The target is the ATP synthase F1 subunit delta from Gammaproteobacteria.

Target sequence: VENQSVEKWQNMLAFTSEVTRNEQVGELLSGSIAPDRLAKTYISVCGDEIDEHVQNLIRIMAENGRLSTLPEVLAQFIQLRDTLE

Starting nanobody, numbered sequentially along the chain: QVQLVESGGGLVQAGGSLRLSCAASGFIDSHPIMHWYRQAPGKEREWVAAIVTGIGDTHYADSVKGRFTISRDNAKNTVYLQMNSLKPEDTAVYYCNVVTKDRLRRLVNYWGQGTQVTVSS

In silico complex, binder last:
């Protein structure tokens, strides 16, 4: 059952990268919004497309000012997966 | 398909008030963000305000804080922008934008055609 988590996690990261790249979402990401409110906004947009683990990742990235780097994180994850296969 | 129609624009004297409405037709999936943008002639489109409908948070550009209020009614299909203490610099076409998921679970944007607001001195 849990052996499906890598593919599920990749799908969740792909969706969150799409959210991060959205220009209208980007207006909020680059503003002066507090990290916890920004994380809540991002999580609300994603809805049921993400689980609690990705929610926690979003919170951590927002606190560190790195939420905008999700596309780069996903690209690196995909590249690492491709080299292991 | 979603269509957005803005209304409530017009001519108003400085210091006056207007209330803009953005009515959505069609299906909007869960957890949208609704924005107001504005664009004055010869200038870039400027973000004005946002409401995150899933959690109810509102956000404003510094140039409008304290004067403008974004809100949404219980029907979930209409967003408002109450504009108070209007200034000539608020003159612009105001656009409604919705960020939401479509039926294919992809993130999409919908834009209205805009409503003109003119603030005379």

All structures and binding effects here are computed estimates that await experimental confirmation.

## Step 1: positions 31, 97 and 105

The binder takes phenylalanine in place of His31, proline in place of Asn97 and asparagine in place of Arg105. Its predicted hold is far looser. No reliable pose emerges, so the cause is uncertain. Removing Arg105's salt bridges to target Asp48 and Glu49 may contribute, as may backbone strain from proline.

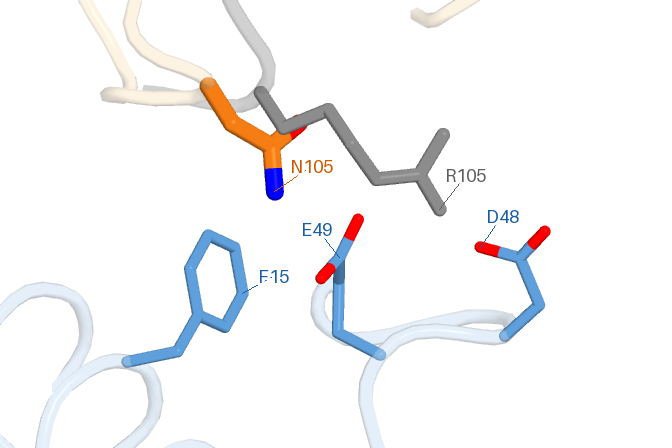
Asparagine (orange) in place of Arg105 (gray), overlaid on the earlier pose, with target Phe15, Asp48 and Glu49 (blue). These views use one predicted model apiece and draw its polar contacts as dashes; the text counts only contacts that most of the models share.

## Step 2: position 97

Valine in place of Asn97 is predicted to bind better and enters the reference. Both side chains rest against target Gln24 from the base of CDR3, and a nonpolar one may tolerate burial better. Binder Asn109 gains a hydrogen bond to target Asn22, although Tyr37 loses one to target Glu27.

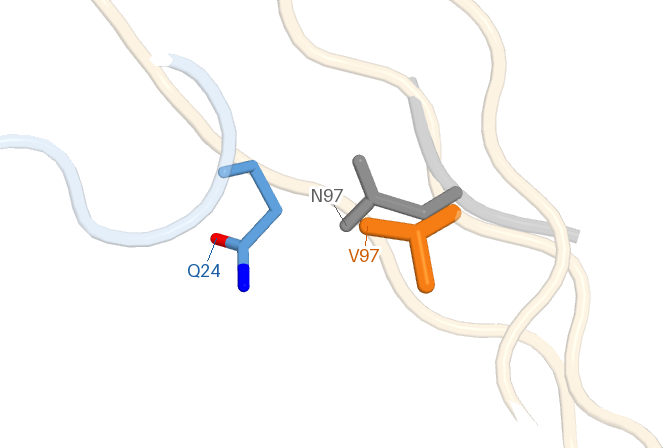
Valine in place of Asn97, with target Gln24.

## Step 3: positions 31, 54 and 55

Arginine in place of His31, leucine in place of Gly54 and valine in place of Ile55 are predicted to reduce affinity compared with the reference. Arginine only grazes the target around Asp48, and leucine finds no lasting partner. The shorter valine gives up most of isoleucine's packing against target Lys40.

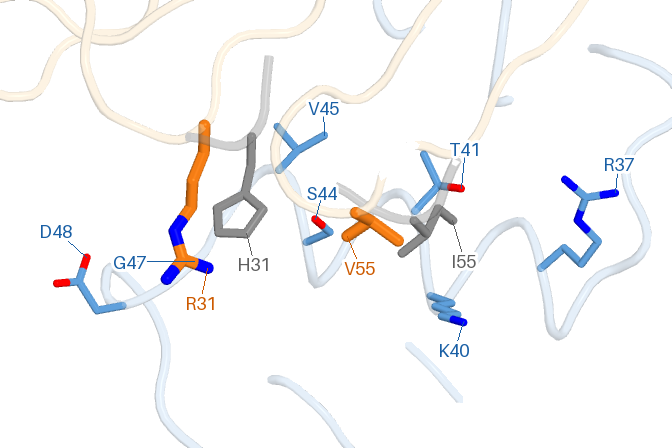
Valine in place of Ile55 and arginine in place of His31, with target Lys40, Ser44 and Asp48.

## Step 4: positions 59, 97 and 105

With methionine in place of His59, histidine in place of Val97 and tyrosine in place of Arg105, modelled binding suffers greatly. The variant cannot be placed with confidence. All three replaced residues touch the target, so lost charge at 105 is only one possible cause.

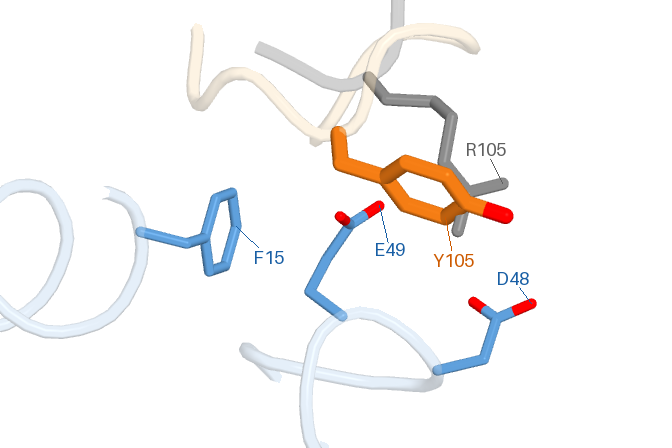
Tyrosine in place of Arg105, overlaid on the earlier pose, with target Phe15, Asp48 and Glu49.

## Step 5: positions 35, 55 and 58

The binder takes phenylalanine in place of His35, glutamate in place of Ile55 and asparagine in place of Thr58. Its predicted hold is tighter, and this becomes the reference.

In CDR1, phenylalanine gives up histidine's hydrogen bond to the backbone of target Gln24 but lies against both Gln24 and Leu28, plausibly a good setting for a nonpolar ring. In CDR2, position 55 loses its packing against target Lys40, while position 58 gains a backbone hydrogen bond with target Arg37. The individual contributions cannot be separated.

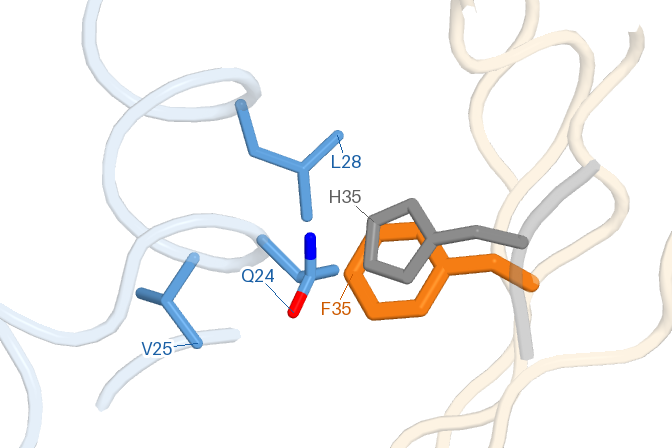
Phenylalanine in place of His35, with target Gln24, Val25 and Leu28.

## Step 6: position 32

Glycine in place of Pro32 is computed to bind better and is carried forward. Proline has no lasting contact, whereas glycine brushes target Ser44 and Val45, and binder Val99 now meets target Asn22. A more flexible CDR1 may settle more easily against the helix.

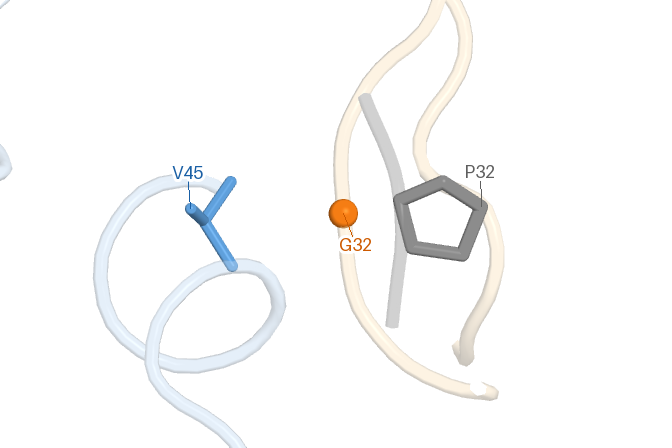
Glycine in place of Pro32, with target Val45.

## Step 7: positions 31, 35 and 54

Glutamate in place of His31, threonine in place of Phe35 and leucine in place of Gly54 are predicted to reduce affinity sharply. Where histidine rests on target Gly47, glutamate brings a like charge near target Asp48. Threonine loses the ring's contacts with target Gln24 and Leu28. Both repulsion and lost packing could matter.

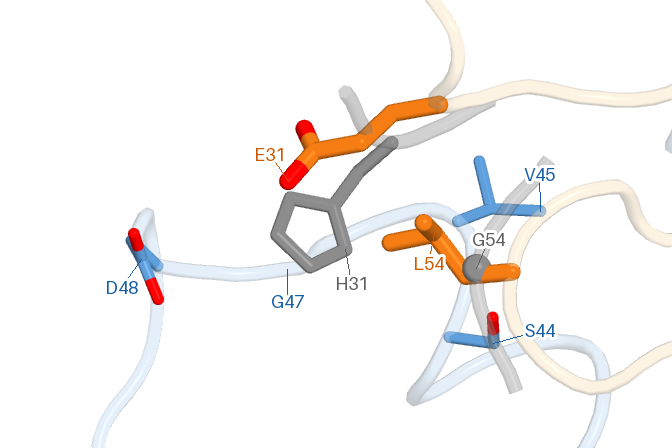
Glutamate in place of His31 and leucine in place of Gly54, with target Ser44, Gly47 and Asp48.

## Step 8: position 107

With arginine in place of Leu107, predicted binding suffers greatly. This CDR3 leucine nestles against target Glu18, Val19 and Asn22 and makes a backbone hydrogen bond with Glu18. Arginine trades all this for a salt bridge to Glu18, apparently poor compensation for a close nonpolar fit.

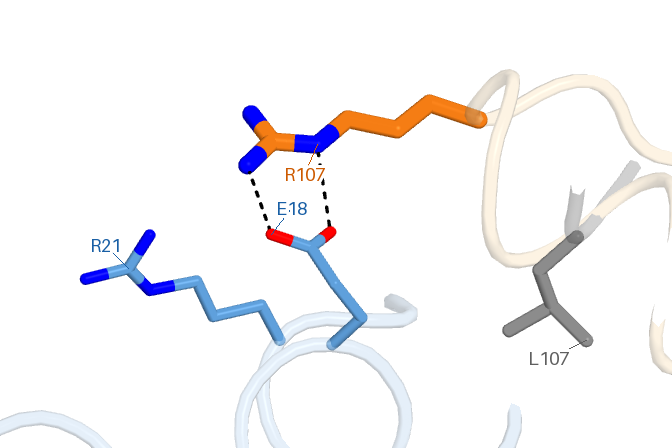
Arginine in place of Leu107, with the earlier binder overlaid on the new pose beside target Glu18 and Arg21.

## Step 9: position 107

The binder takes alanine in place of Leu107, and its computed hold is looser. Alanine still touches target Glu18 and Val19 but loses Asn22 and the backbone hydrogen bond. A methyl group seems too small to cover this patch.

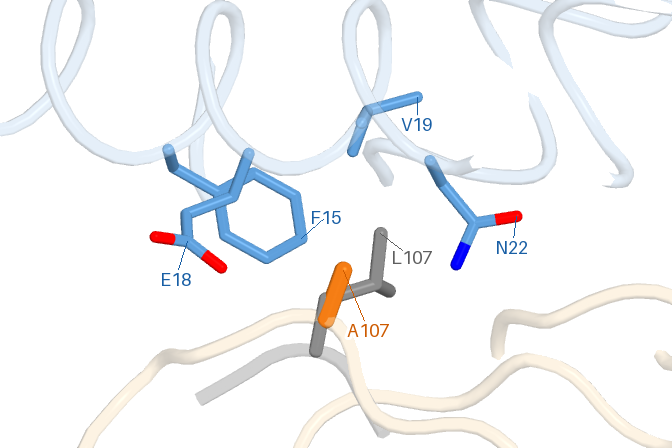
Alanine in place of Leu107, with target Phe15, Glu18, Val19 and Asn22.

## Step 10: positions 53, 104 and 109

For arginine in place of Thr53, arginine in place of Leu104 and threonine in place of Asn109, the prediction is better binding. All three enter the reference.

Positions 53 and 104 make no stable contact before or after, and threonine keeps the hydrogen bond to target Asn22 while losing that to Gln24. These local contacts do not explain the gain, which may be indirect: binder Arg106 now forms a salt bridge with target Glu18, and binder His59 a hydrogen bond with target Arg37.

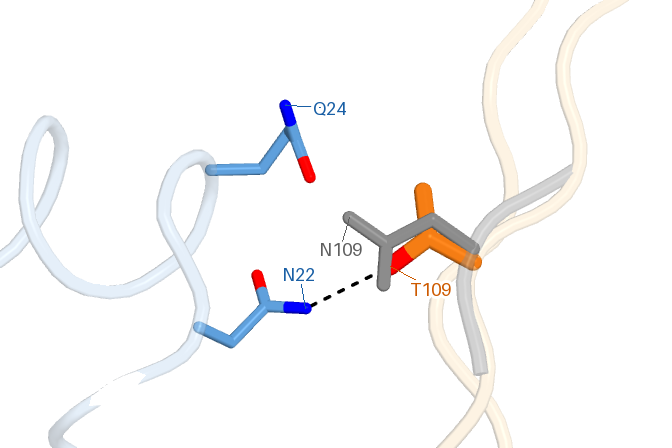
Threonine in place of Asn109, with target Asn22 and Gln24.

## Step 11: positions 35, 101 and 106

Arginine in place of Phe35, alanine in place of Lys101 and valine in place of Arg106 are expected to reduce affinity far below that of the reference. No dependable pose results. The substitutions remove salt-bridge partners of target Glu18, Asp48 and Glu49 and put a charge where a ring was packed, any of which could be costly.

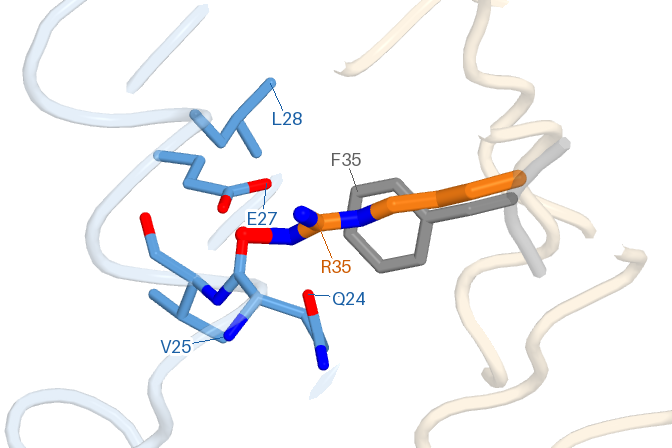
Arginine in place of Phe35, with target Gln24, Glu27 and Leu28.

## Step 12: positions 57, 58 and 107

With asparagine in place of Asp57, lysine in place of Asn58 and phenylalanine in place of Leu107, modelled binding suffers severely. Neutral asparagine forfeits the salt bridges to target Arg37 and Lys40, and position 58 loses its backbone hydrogen bond with Arg37. Phenylalanine extends its packing to target Val45, but its backbone hydrogen bond with target Glu18 disappears, as does the salt bridge from binder Arg106.

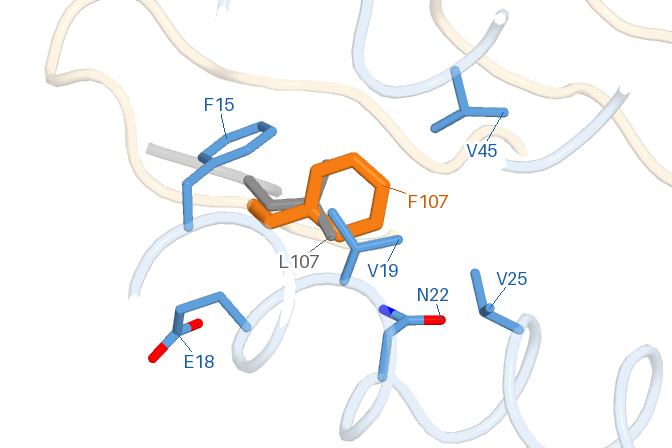
Phenylalanine in place of Leu107, with target Phe15, Glu18, Val19 and Val45.

## Step 13: position 33

The binder takes aspartate in place of its Ile33, and its predicted hold is far looser. Isoleucine sits against target Val45, which aspartate scarcely reaches. A carboxylate probably pays heavily for shedding water beside this nonpolar surface, and new backbone hydrogen bonds from binder Gly56 do not make up the loss.

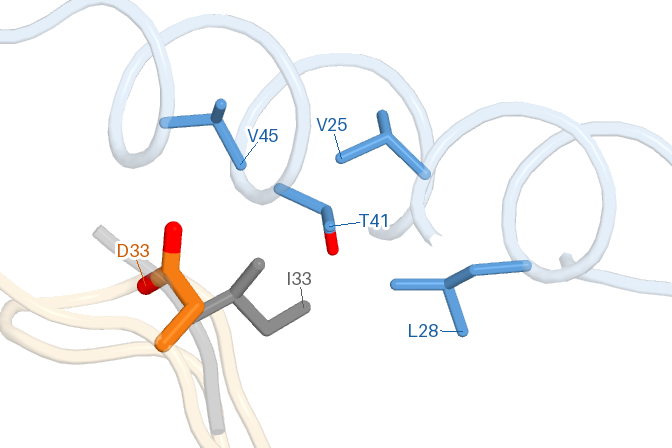
Aspartate in place of binder Ile33, with target Val25, Leu28, Thr41 and Val45.

## Step 14: position 58

Glutamine in place of Asn58 makes essentially no predicted difference, and the reference keeps asparagine. The hydrogen bond with target Arg37 persists. Because it involves the backbone, side-chain length probably matters little.

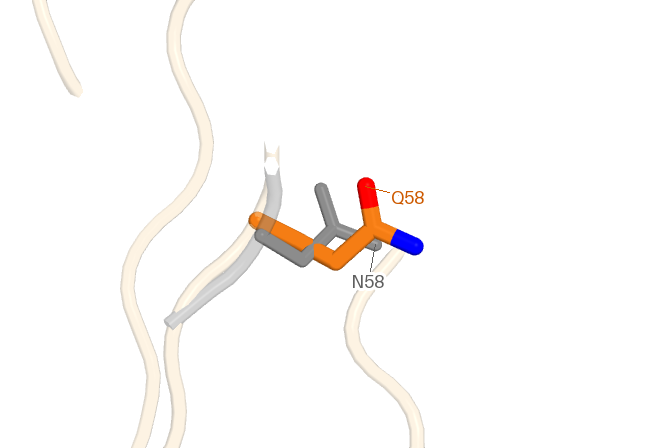
Glutamine in place of Asn58, with no target residue near enough to show.

## Step 15: position 107

Proline in place of Leu107 is predicted to reduce affinity relative to the reference. It retains contact with target Phe15, Glu18 and Val19 but no longer reaches Asn22. The backbone hydrogen bond with Glu18 also goes, consistent with proline's lack of an amide hydrogen.

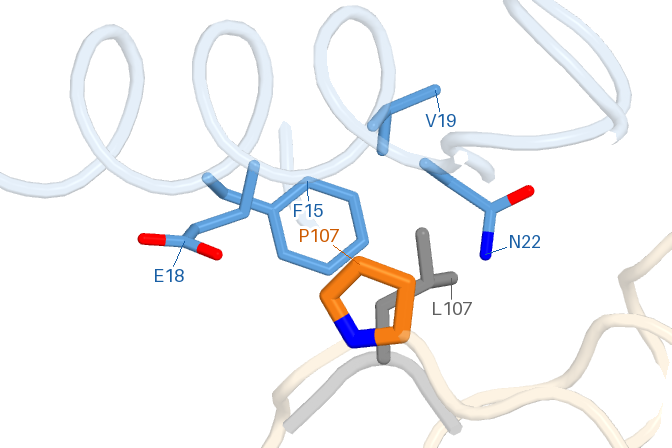
Proline in place of Leu107, with target Phe15, Glu18, Val19 and Asn22.

## Step 16: positions 31, 32 and 59

With asparagine in place of His31, leucine in place of Gly32 and tryptophan in place of His59, computed binding suffers greatly. Asparagine loses contact with target Gly47, and leucine only skims the surface. Tryptophan keeps histidine's packing against target Leu28, Ile33 and Arg37 but lacks its hydrogen bond to Arg37. Binder Asp57 also loses its salt bridge to that arginine, perhaps disturbed by the larger ring.

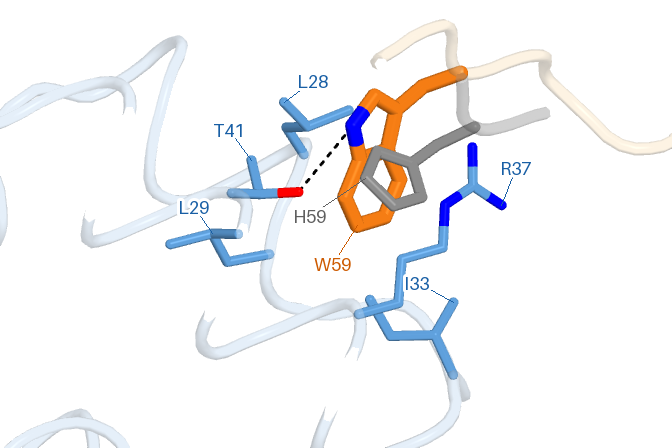
Tryptophan in place of His59, with target Leu28, Ile33, Arg37 and Thr41.

## Step 17: positions 31, 54 and 107

The binder takes leucine in place of His31, lysine in place of Gly54 and phenylalanine in place of Leu107. Its expected hold is looser. The new lysine forms a salt bridge with target Asp48 while binder Lys101 loses its own, suggesting little net gain. Leucine misses target Gly47, and phenylalanine again reaches target Val45 but lacks the backbone hydrogen bond with Glu18.

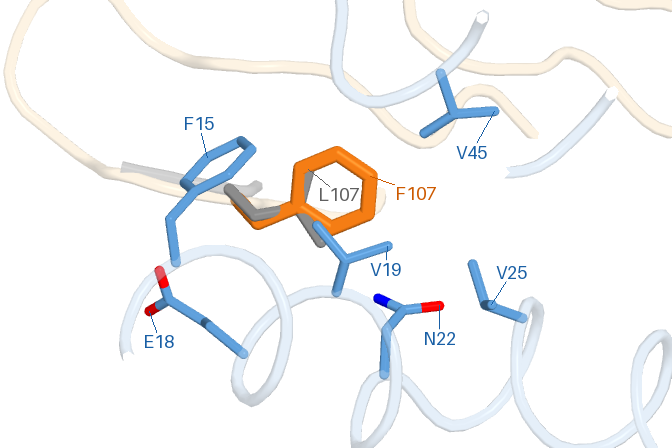
Phenylalanine in place of Leu107, with target Glu18, Val19, Asn22 and Val45.

## What the target favors

The best design is the reference established in step 10, predicted to bind far better than the starting nanobody through a confidently modelled interface.

Final sequence: QVQLVESGGGLVQAGGSLRLSCAASGFIDSHGIMFWYRQAPGKEREWVAAIVRGEGDNHYADSVKGRFTISRDNAKNTVYLQMNSLKPEDTAVYYCVVVTKDRRRRLVTYWGQGTQVTVSS

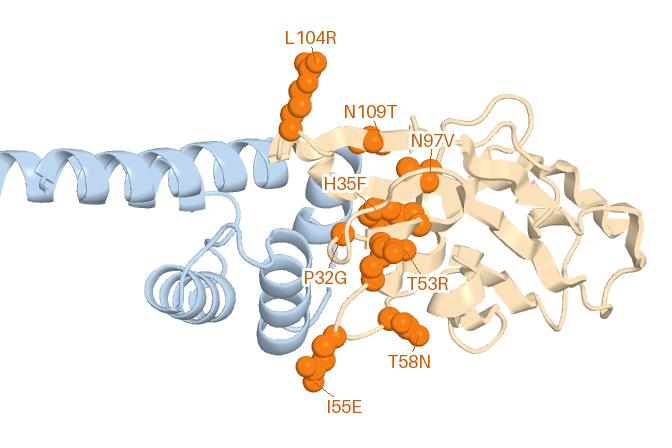
The final complex, with the target pale blue, the binder pale orange and the substituted side chains as orange spheres.

The predictions favor fitted nonpolar side chains against the target's helices: binder Ile33 on target Val45, and binder Leu107 among target Phe15, Glu18, Val19 and Asn22. Every replacement tried at 107 loses the backbone hydrogen bond with Glu18. Valine at 97 and glycine at 32 each help as single substitutions, while the support for phenylalanine at 35 comes only from combined ones.

Around this packing, the favored design matches charges. Binder Lys101 and Arg105 face the target's acidic loop at Asp48 and Glu49, and Arg106 pairs with target Glu18. Binder Asp57 meets target Arg37 and Lys40, with His59 adding packing and hydrogen bonds alongside.

The predictions argue against aspartate at 33 and against shrinking, charging or rigidifying Leu107. Less directly, they discourage removing the charged partners, placing an acid near target Asp48, or adding bulk that costs existing hydrogen bonds.